Nanobody variants against Rare lipoprotein A

The target is Rare lipoprotein A from Pseudomonadota: MGLPVSGLASTYSDFFINKMTASGDIYTHAGFTAALLPRERWREVPLGTKLKLTYQGRSVIVKVNDRGAGDGSMARVLDLSRAAYASLTGIPLSAITDKTAGIINLQSIVIVPPNSALGPVSK

The starting nanobody, numbered sequentially like the target, is: EVQLVESGGGLVQPGRSLTLSCAASGSNFESLVMGWYRQAPGKQRELVAAINGGGTDYADSVKGRFTISRDNAKNSIYLQMNSLRPEDTALYYCARIARSPWDKNYWGQGTQVTVSS

Modelled complex:
Amino acid sequence: MGLPVSGLASTYSDFFINKMTASGDIYTHAGFTAALLPRERWREVPLGTKLKLTYQGRSVIVKVNDRGAGDGSMARVLDLSRAAYASLTGIPLSAITDKTAGIINLQSIVIVPPNSALGPVSK
Amino acid sequence: EVQLVESGGGLVQPGRSLTLSCAASGSNFESLVMGWYRQAPGKQRELVAAINGGGTDYADSVKGRFTISRDNAKNSIYLQMNSLRPEDTALYYCARIARSPWDKNYWGQGTQVTVSS
Repeated sequence: MGLPVSGLASTYSDFFINKMTASGDIYTHAGFTAALLPRERWREVPLGTKLKLTYQGRSVIVKVNDRGAGDGSMARVLDLSRAAYASLTGIPLSAITDKTAGIINLQSIVIVPPNSALGPVSK
Repeated sequence: EVQLVESGGGLVQPGRSLTLSCAASGSNFESLVMGWYRQAPGKQRELVAAINGGGTDYADSVKGRFTISRDNAKNSIYLQMNSLRPEDTALYYCARIARSPWDKNYWGQGTQVTVSS
């Protein structure tokens, strides 16, 4: 069973600012990164893999640089950096807080080539 | 269901060492963000150390003296506390730390560490 084509995503709390991810990167809200949940997909999608994510007509390319349990009440598939979440929702990064962050249902999740540029997909 | 059980607390003299252990029930232990918090009387609970994958983070007050580690085979984390000081006296909690603001943290019941002559 491969990477799901869609699924629920949330974002990182302020707690993780400047803390190390599973890959050894330092987390910032401004990066374009994600944690891949649940655990069984990690073997098929190694750290460093880039994904194109789509939500309501917006797309962003992120690097999978972290892991997670995926065992919350809603069985999420990804937790996105704050900037990736901002890009997909259209909410400015500076306007998103731990109190306002929500859950989005990604319409598409696709592995893209390693040389793909991170960040919002422009036309 | 996640359950967290701490052990290893006690009364020790300043300058001595102590190791705390926390066993977690449940699946996917290696994917969890885990940590140790402490709460002294009259103070707010504070983060002592956290571990996520291969990365660790420490409160400034314990850097160089405390080491968090994880044994995935035993579903356990540990806190090695060296050069203990009276100000380290607190109730120490094992925690599963939520990555998302949407989720909640899970807490153990705590284990008391008292550093006194």

All structures and binding effects described here are computed predictions, not measurements.

The first candidate changes binder arginine 96 to histidine in CDR3, and the predicted effect on binding is negative. Arg96 forms a salt bridge with target Asp71, whereas His96 makes no lasting contact with the target. Histidine is shorter and mostly uncharged, so it probably cannot pair with the carboxylate in the same way. Binder Ile97 gains a contact with target Phe16, but the starting design remains the parent, the best design so far and the basis for the next edit.

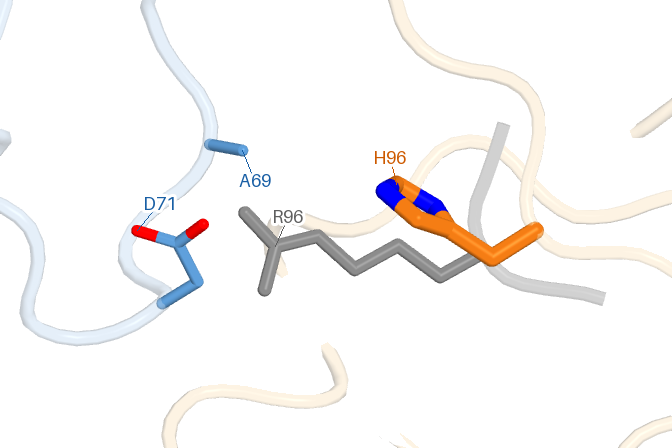
Binder arginine 96 to histidine near target Ala69 and Asp71, with the old side chain in gray, the new one in orange and target residues in blue. Throughout, dashed lines are the polar contacts of just the one model drawn; the text follows the consensus of the predictions, so the two can differ.

After glycine 55 to leucine in the binder's CDR2, predicted binding is weaker than the parent's. Gly55 only grazes target Met20, and Leu55 packs against it. Leucine beside methionine is a reasonable hydrophobic pairing, so the contacts do not explain the loss. The parent keeps its glycine.

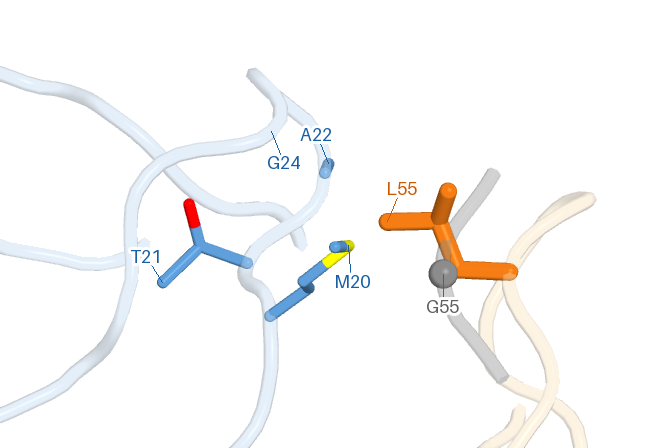
Binder glycine 55 to leucine, with target Met20, Thr21, Ala22 and Gly24.

The binder with aspartate 57 to glutamine, also in CDR2, is expected to bind far less avidly than the parent. Asp57 lies against target Lys19 and forms a salt bridge with it. Gln57 keeps the packing but offers only a neutral hydrogen bond. The lost charge pairing may matter in this parent, though the contacts alone hardly account for so large a drop. A salt bridge appears between binder Arg99 and target Asp79 without rescuing the candidate, which is set aside.

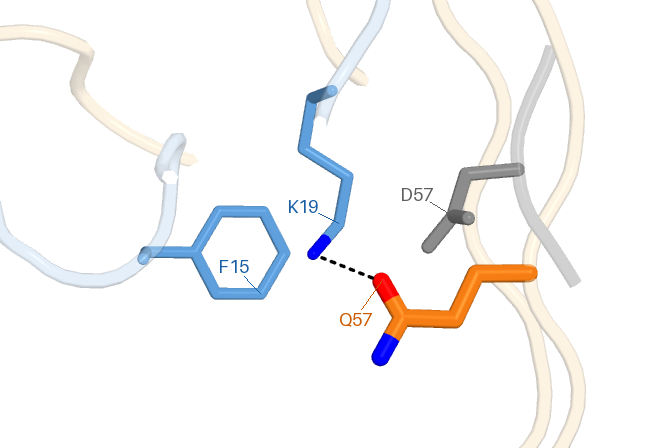
Binder aspartate 57 to glutamine, with target Phe15 and Lys19.

Changing isoleucine 97 to proline in the binder's CDR3 is expected to lower affinity sharply. Ile97 rests against target Phe15 in the parent, but the proline variant cannot be placed reliably on the target, so its contacts are unknown. Proline restricts the backbone and removes an amide hydrogen, which could distort the base of the loop. Ile97 stays.

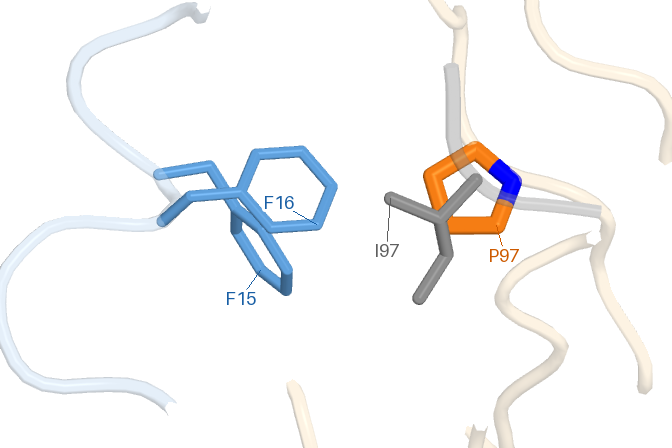
Binder isoleucine 97 to proline, overlaid on the parent's pose, with target Phe15 and Phe16.

Following serine 31 to tyrosine in the binder's CDR1, the modelled complex shows improved binding. Ser31 touches only target Ala69. Tyr31 reaches target Trp42, Arg67 and Gly68 and hydrogen-bonds to target Arg43, which also gains a hydrogen bond from binder Asn28. A broad ring with a polar tip plausibly suits this mixed aromatic and polar surface, much of which lies beyond a serine's reach. This candidate becomes the parent.

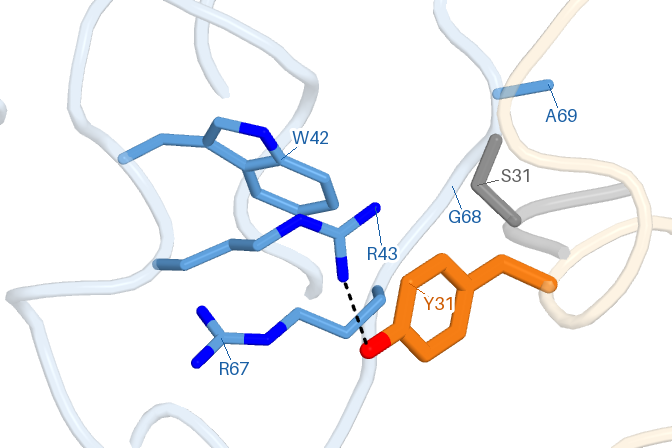
Binder serine 31 to tyrosine, with target Trp42, Arg43, Arg67, Gly68 and Ala69.

Versus that parent, the candidate with tryptophan 102 to isoleucine in CDR3 is predicted to bind better. Binder Trp102 sits against target Gly102 and Ile103. The isoleucine keeps those contacts and adds target Ser10 and Arg76, while neighbouring binder Pro101 picks up target Ala101. The smaller, branched side chain seems to let this part of the loop settle more closely than the bulky indole does. The edit is carried forward alongside Tyr31.

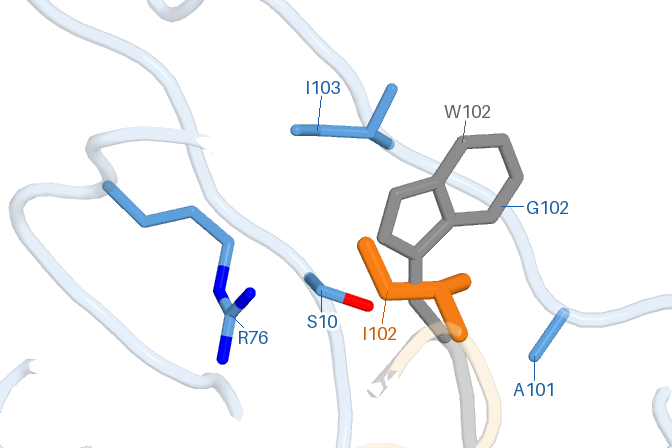
Binder tryptophan 102 to isoleucine, with target Ser10, Arg76, Ala101, Gly102 and Ile103.

The computed effect of arginine 99 to serine in the binder's CDR3 is strongly negative. Arg99 packs among target Tyr12, Phe16, Ala35 and Asp79, forms a salt bridge with target Asp66 and hydrogen-bonds to the backbone of target Arg67. Ser99 retains the Phe16 contact and a main-chain hydrogen bond with target Ser13. It also touches target Ala69 and hydrogen-bonds to that residue's backbone and to Asp79. These new polar contacts apparently cannot make up for a large side chain that fills the site as far as Tyr12, Ala35 and Asp66. The parent keeps Arg99.

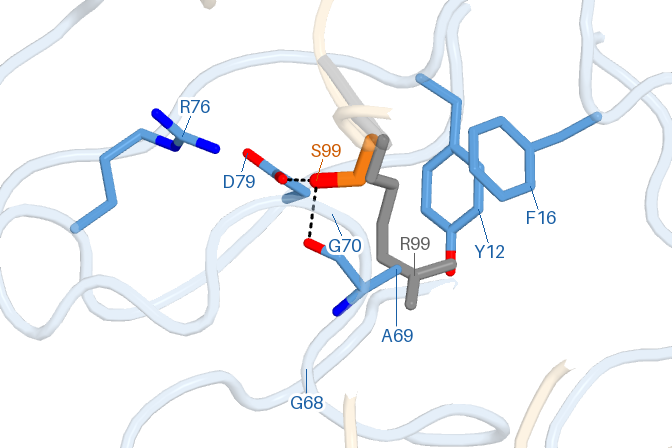
Binder arginine 99 to serine, with target Tyr12, Phe16, Gly68, Ala69, Gly70, Arg76 and Asp79.

After the paired binder edits leucine 32 to serine in CDR1 and glycine 55 to asparagine in CDR2, predicted binding is stronger. Leu32 touches target Ala69, while Ser32 has no consistent partner. Asn55 turns glycine's glancing contact with target Met20 into packing and hydrogen-bonds to the backbone of target Thr21 and Ala22. Elsewhere, binder Asn28 and Tyr31 gain target Leu37, binder Asn52 gains target Ala22, and Tyr31 loses target Gly68.

An amide can bond to exposed backbone as the leucine tried at position 55 cannot, which makes Asn55 a plausible contributor. Neither edit is tested alone, however, so the gain belongs to the pair. Both enter the parent.

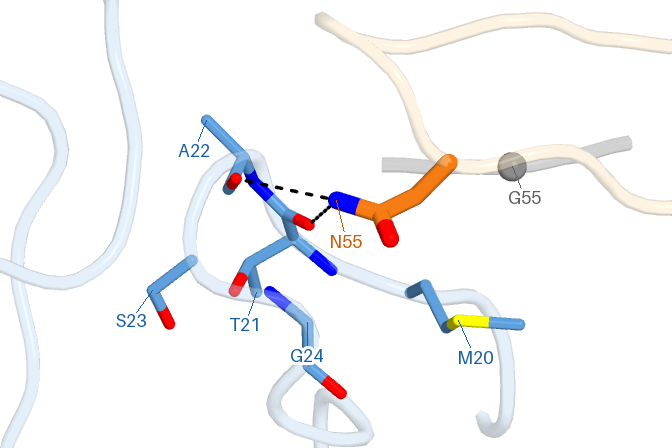
Binder glycine 55 to asparagine, with target Met20, Thr21, Ala22, Ser23 and Gly24.

The binder with aspartate 57 to tyrosine is expected to bind about as avidly as the parent. In this parent, Asp57 packs against target Lys19 and hydrogen-bonds to the backbone of target Met20, without the earlier salt bridge. Tyr57 gives up the hydrogen bond and keeps the packing. A ring lying along the lysine's aliphatic chain may compensate for the lost bond. With no clear gain, Asp57 stays.

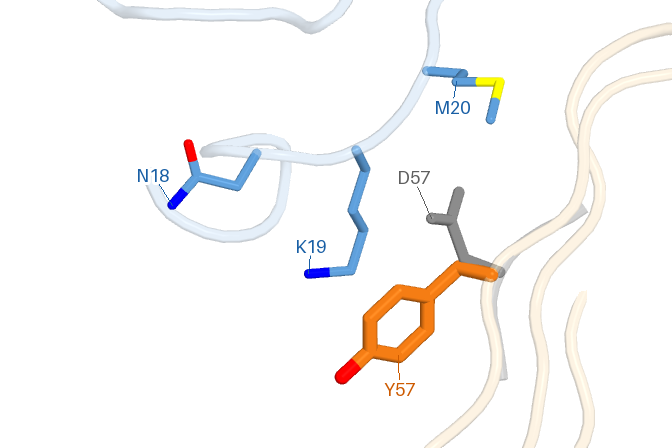
Binder aspartate 57 to tyrosine, with target Asn18, Lys19 and Met20.

Changing arginine 99 to phenylalanine in the binder is expected to leave affinity essentially intact. Phe99 loses the salt bridge with target Asp66 and the hydrogen bond to target Arg67. It preserves the packing against target Tyr12, Phe16, Ala35, Asp66 and Asp79 and the main-chain bond with target Ser13, and it adds target Gly68. Set beside the serine result, this suggests that filling the site matters more than carrying a positive charge. The parent is unchanged.

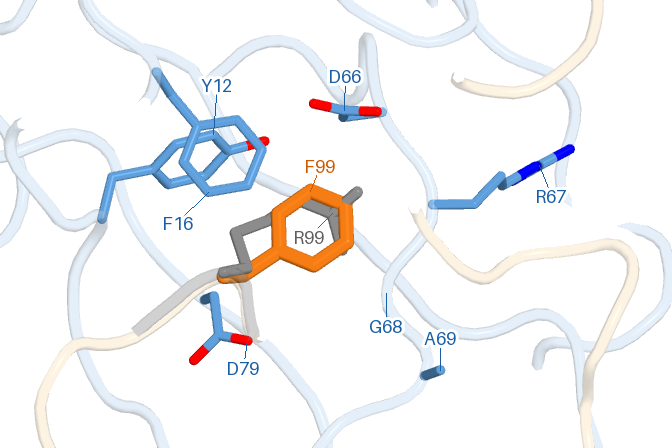
Binder arginine 99 to phenylalanine, with target Tyr12, Phe16, Asp66, Arg67, Gly68, Ala69 and Asp79.

Following aspartate 57 to tryptophan in the binder, the modelled complex shows roughly unchanged binding. Like tyrosine, Trp57 stays against target Lys19 and loses the bond to the backbone of target Met20. A negative charge therefore seems dispensable here, at least when a broad ring takes its place. Glutamine offers neither charge nor ring, although its poor result comes from an earlier parent and is not strictly comparable. Asp57 is again retained.

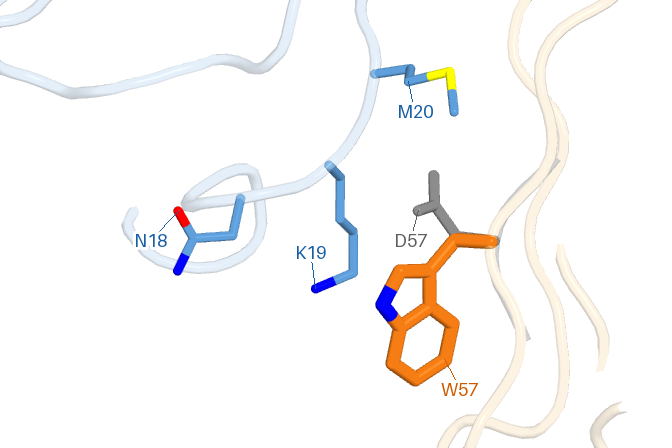
Binder aspartate 57 to tryptophan, with target Asn18, Lys19 and Met20.

Versus the parent, the candidate with asparagine 52 to lysine in CDR2 is predicted to bind worse. Binder Asn52 fits against target Thr21 and Ala22 and hydrogen-bonds to both target Asp66 and the backbone of target Met20. Lys52 trades all of this for a salt bridge with Asp66. CDR1 contacts also shift: binder Tyr31 moves from target Leu37 and Pro38 to Arg39, Trp42 and Ala69, and binder Asn28 loses Leu37. The short amide links separate stretches of the target, which is probably worth more than the new charge pair. The edit is dropped.

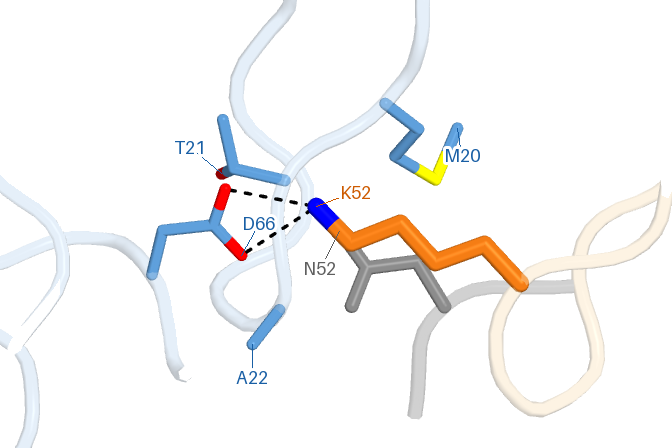
Binder asparagine 52 to lysine, with target Met20, Thr21, Ala22 and Asp66.

The predicted effect of binder isoleucine 97 to leucine is negative. Ile97 now contacts both target Phe15 and Phe16, whereas Leu97 reaches only Phe15, and binder Tyr31 also loses target Leu37. Since the side chains match in size and are similarly hydrophobic, shape is the likely difference, with isoleucine's branch near the backbone fitting the adjacent rings better. The parent keeps Ile97.

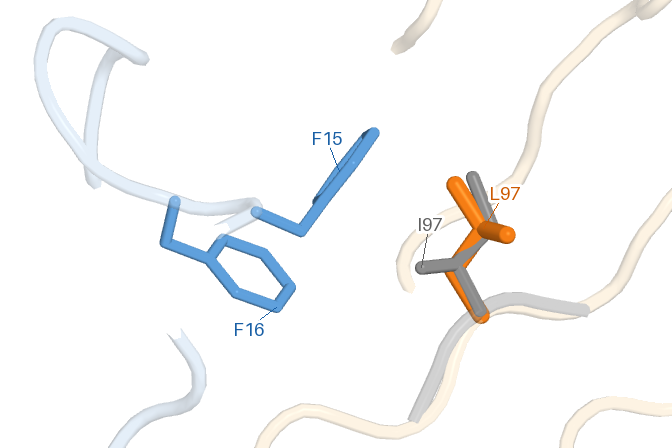
Binder isoleucine 97 to leucine, with target Phe15 and Phe16.

After valine 33 to leucine in the binder's CDR1 together with isoleucine 97 to phenylalanine in CDR3, computed binding is much weaker. Leu33 touches target Phe16 just as Val33 does, but Phe97 keeps only target Phe15. Binder framework residue Leu47 loses Phe15, and binder Asn28 and Tyr31 lose target Leu37, although binder Arg99 adds contacts with target Ser13 and Gly68. Enlarging both side chains may crowd the hydrophobic patch, but the loss cannot be assigned to either alone. Neither edit is kept.

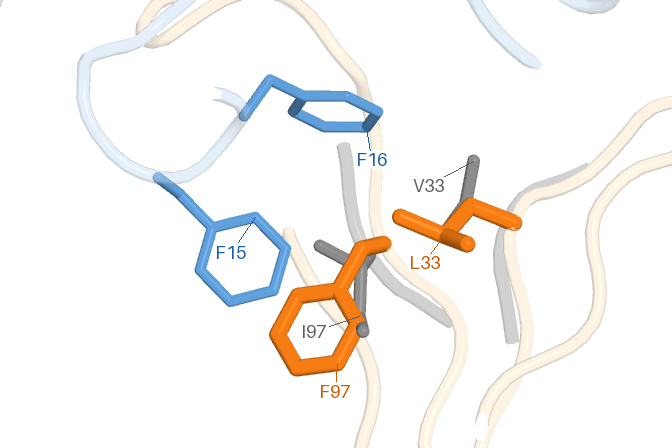
Binder valine 33 to leucine and isoleucine 97 to phenylalanine, with target Phe15 and Phe16.

The binder with serine 32 to phenylalanine in CDR1 is predicted to hold the target about as tightly as the parent does. Ser32 has no stable contact, and Phe32 reaches target Ala69. At the same time, binder Asn28 and Tyr31 come away from target Leu37, so the gain and the losses may cancel. Ser32 remains in the parent.

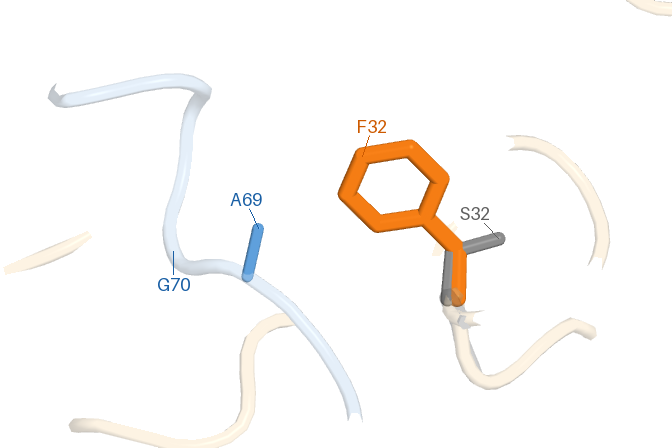
Binder serine 32 to phenylalanine, with target Ala69 and Gly70.

Combining serine 32 to leucine with asparagine 52 to glycine in the binder is expected to lower affinity greatly. Leu32 regains target Ala69, but Gly52 merely brushes target Met20, giving up asparagine's hydrogen bonds and its packing against target Thr21 and Ala22. Binder Asn28 and Tyr31 exchange target Leu37 for Trp42, and Tyr31 also loses target Pro38 and gains Ala22. Loss of the Asn52 network is a likely cause and agrees with the lysine result, but this candidate does not separate the edits. Both are discarded.

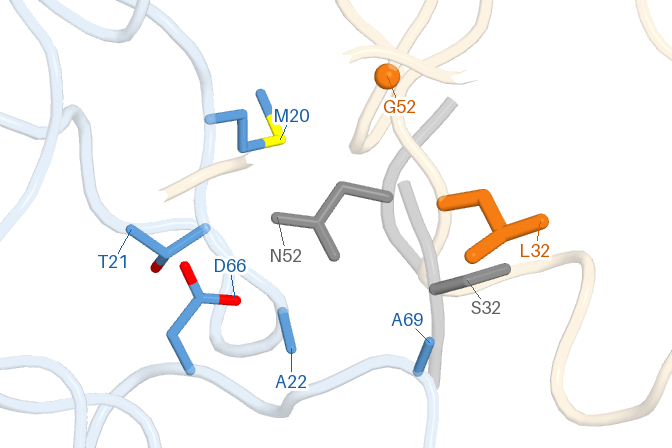
Binder serine 32 to leucine and asparagine 52 to glycine, with target Met20, Thr21, Ala22, Asp66 and Ala69.

Following tyrosine 31 to aspartate in the binder, the modelled complex shows impaired binding. In this parent, Tyr31 lies against target Leu37, Pro38 and Arg67. Asp31 instead forms a salt bridge with target Arg39, touches target Trp42 and Ala69, and makes a main-chain hydrogen bond with Ala69. Binder Arg96 regains its salt bridge with target Asp71, and binder Asp103 no longer sits near the like charge of target Asp79. However, binder Asn28 loses target Leu37 and binder Asn52 loses target Ala22. The better charge pairing apparently fails to replace the ring's packing, and Tyr31 stays.

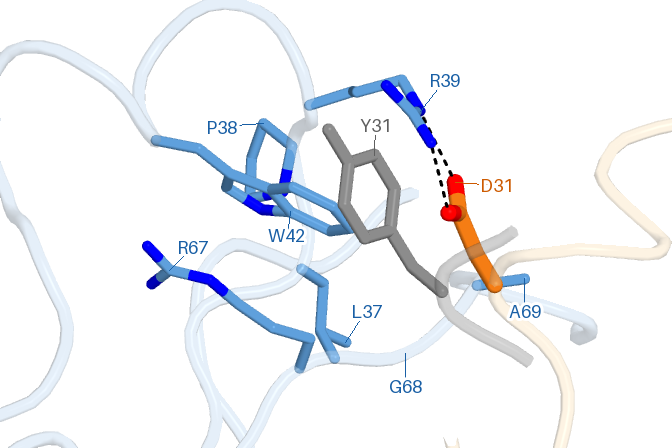
Binder tyrosine 31 to aspartate, with target Leu37, Pro38, Arg39, Trp42, Arg67, Gly68 and Ala69.

The best design in the series is: EVQLVESGGGLVQPGRSLTLSCAASGSNFEYSVMGWYRQAPGKQRELVAAINGGNTDYADSVKGRFTISRDNAKNSIYLQMNSLRPEDTALYYCARIARSPIDKNYWGQGTQVTVSS

It carries serine 31 to tyrosine, leucine 32 to serine, glycine 55 to asparagine and tryptophan 102 to isoleucine. It is predicted to bind far better than the starting nanobody, and its interface is modelled with confidence.

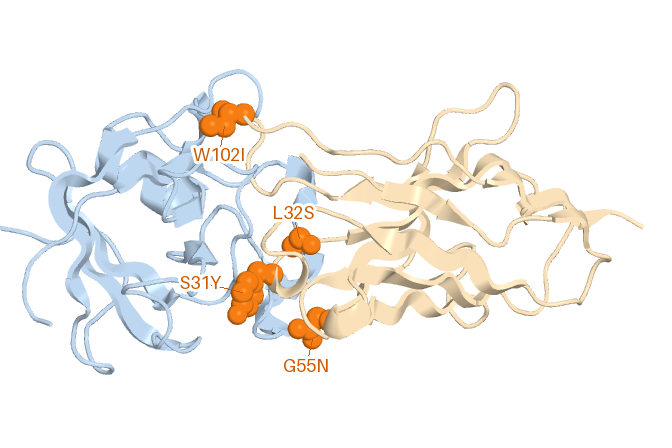
The whole final complex, with the target in pale blue, the binder in pale orange and the side chains that differ from the start as orange spheres.

Against this target, the predictions favor closely fitted hydrophobic side chains around target Phe15 and Phe16, supplied by binder Val33, Leu47 and Ile97. Binder position 99 needs a large side chain to fill the site by target Tyr12, Ala35 and Asp66, with arginine and phenylalanine serving about equally. Isoleucine is preferred to tryptophan at binder position 102, and tyrosine to serine or aspartate at position 31. Arginine is preferred to histidine at position 96, although its salt bridge is absent from the final model.

Along the target backbone from Met20 to Ala22, the predictions favor short hydrogen-bonding amides at binder positions 52 and 55, with the support for Asn55 coming only in combination with Ser32. There is more freedom at binder position 32, which accepts serine or phenylalanine, and at position 57, which accepts aspartate, tyrosine or tryptophan against target Lys19.

The binder choices predicted to cost affinity include proline or leucine at 97, enlarging 33 and 97 together, serine at 99, leucine at 55 and glutamine at 57. The predictions also argue against giving up fitted packing or a hydrogen-bond network for a new salt bridge, as happens with aspartate at 31 and lysine at 52.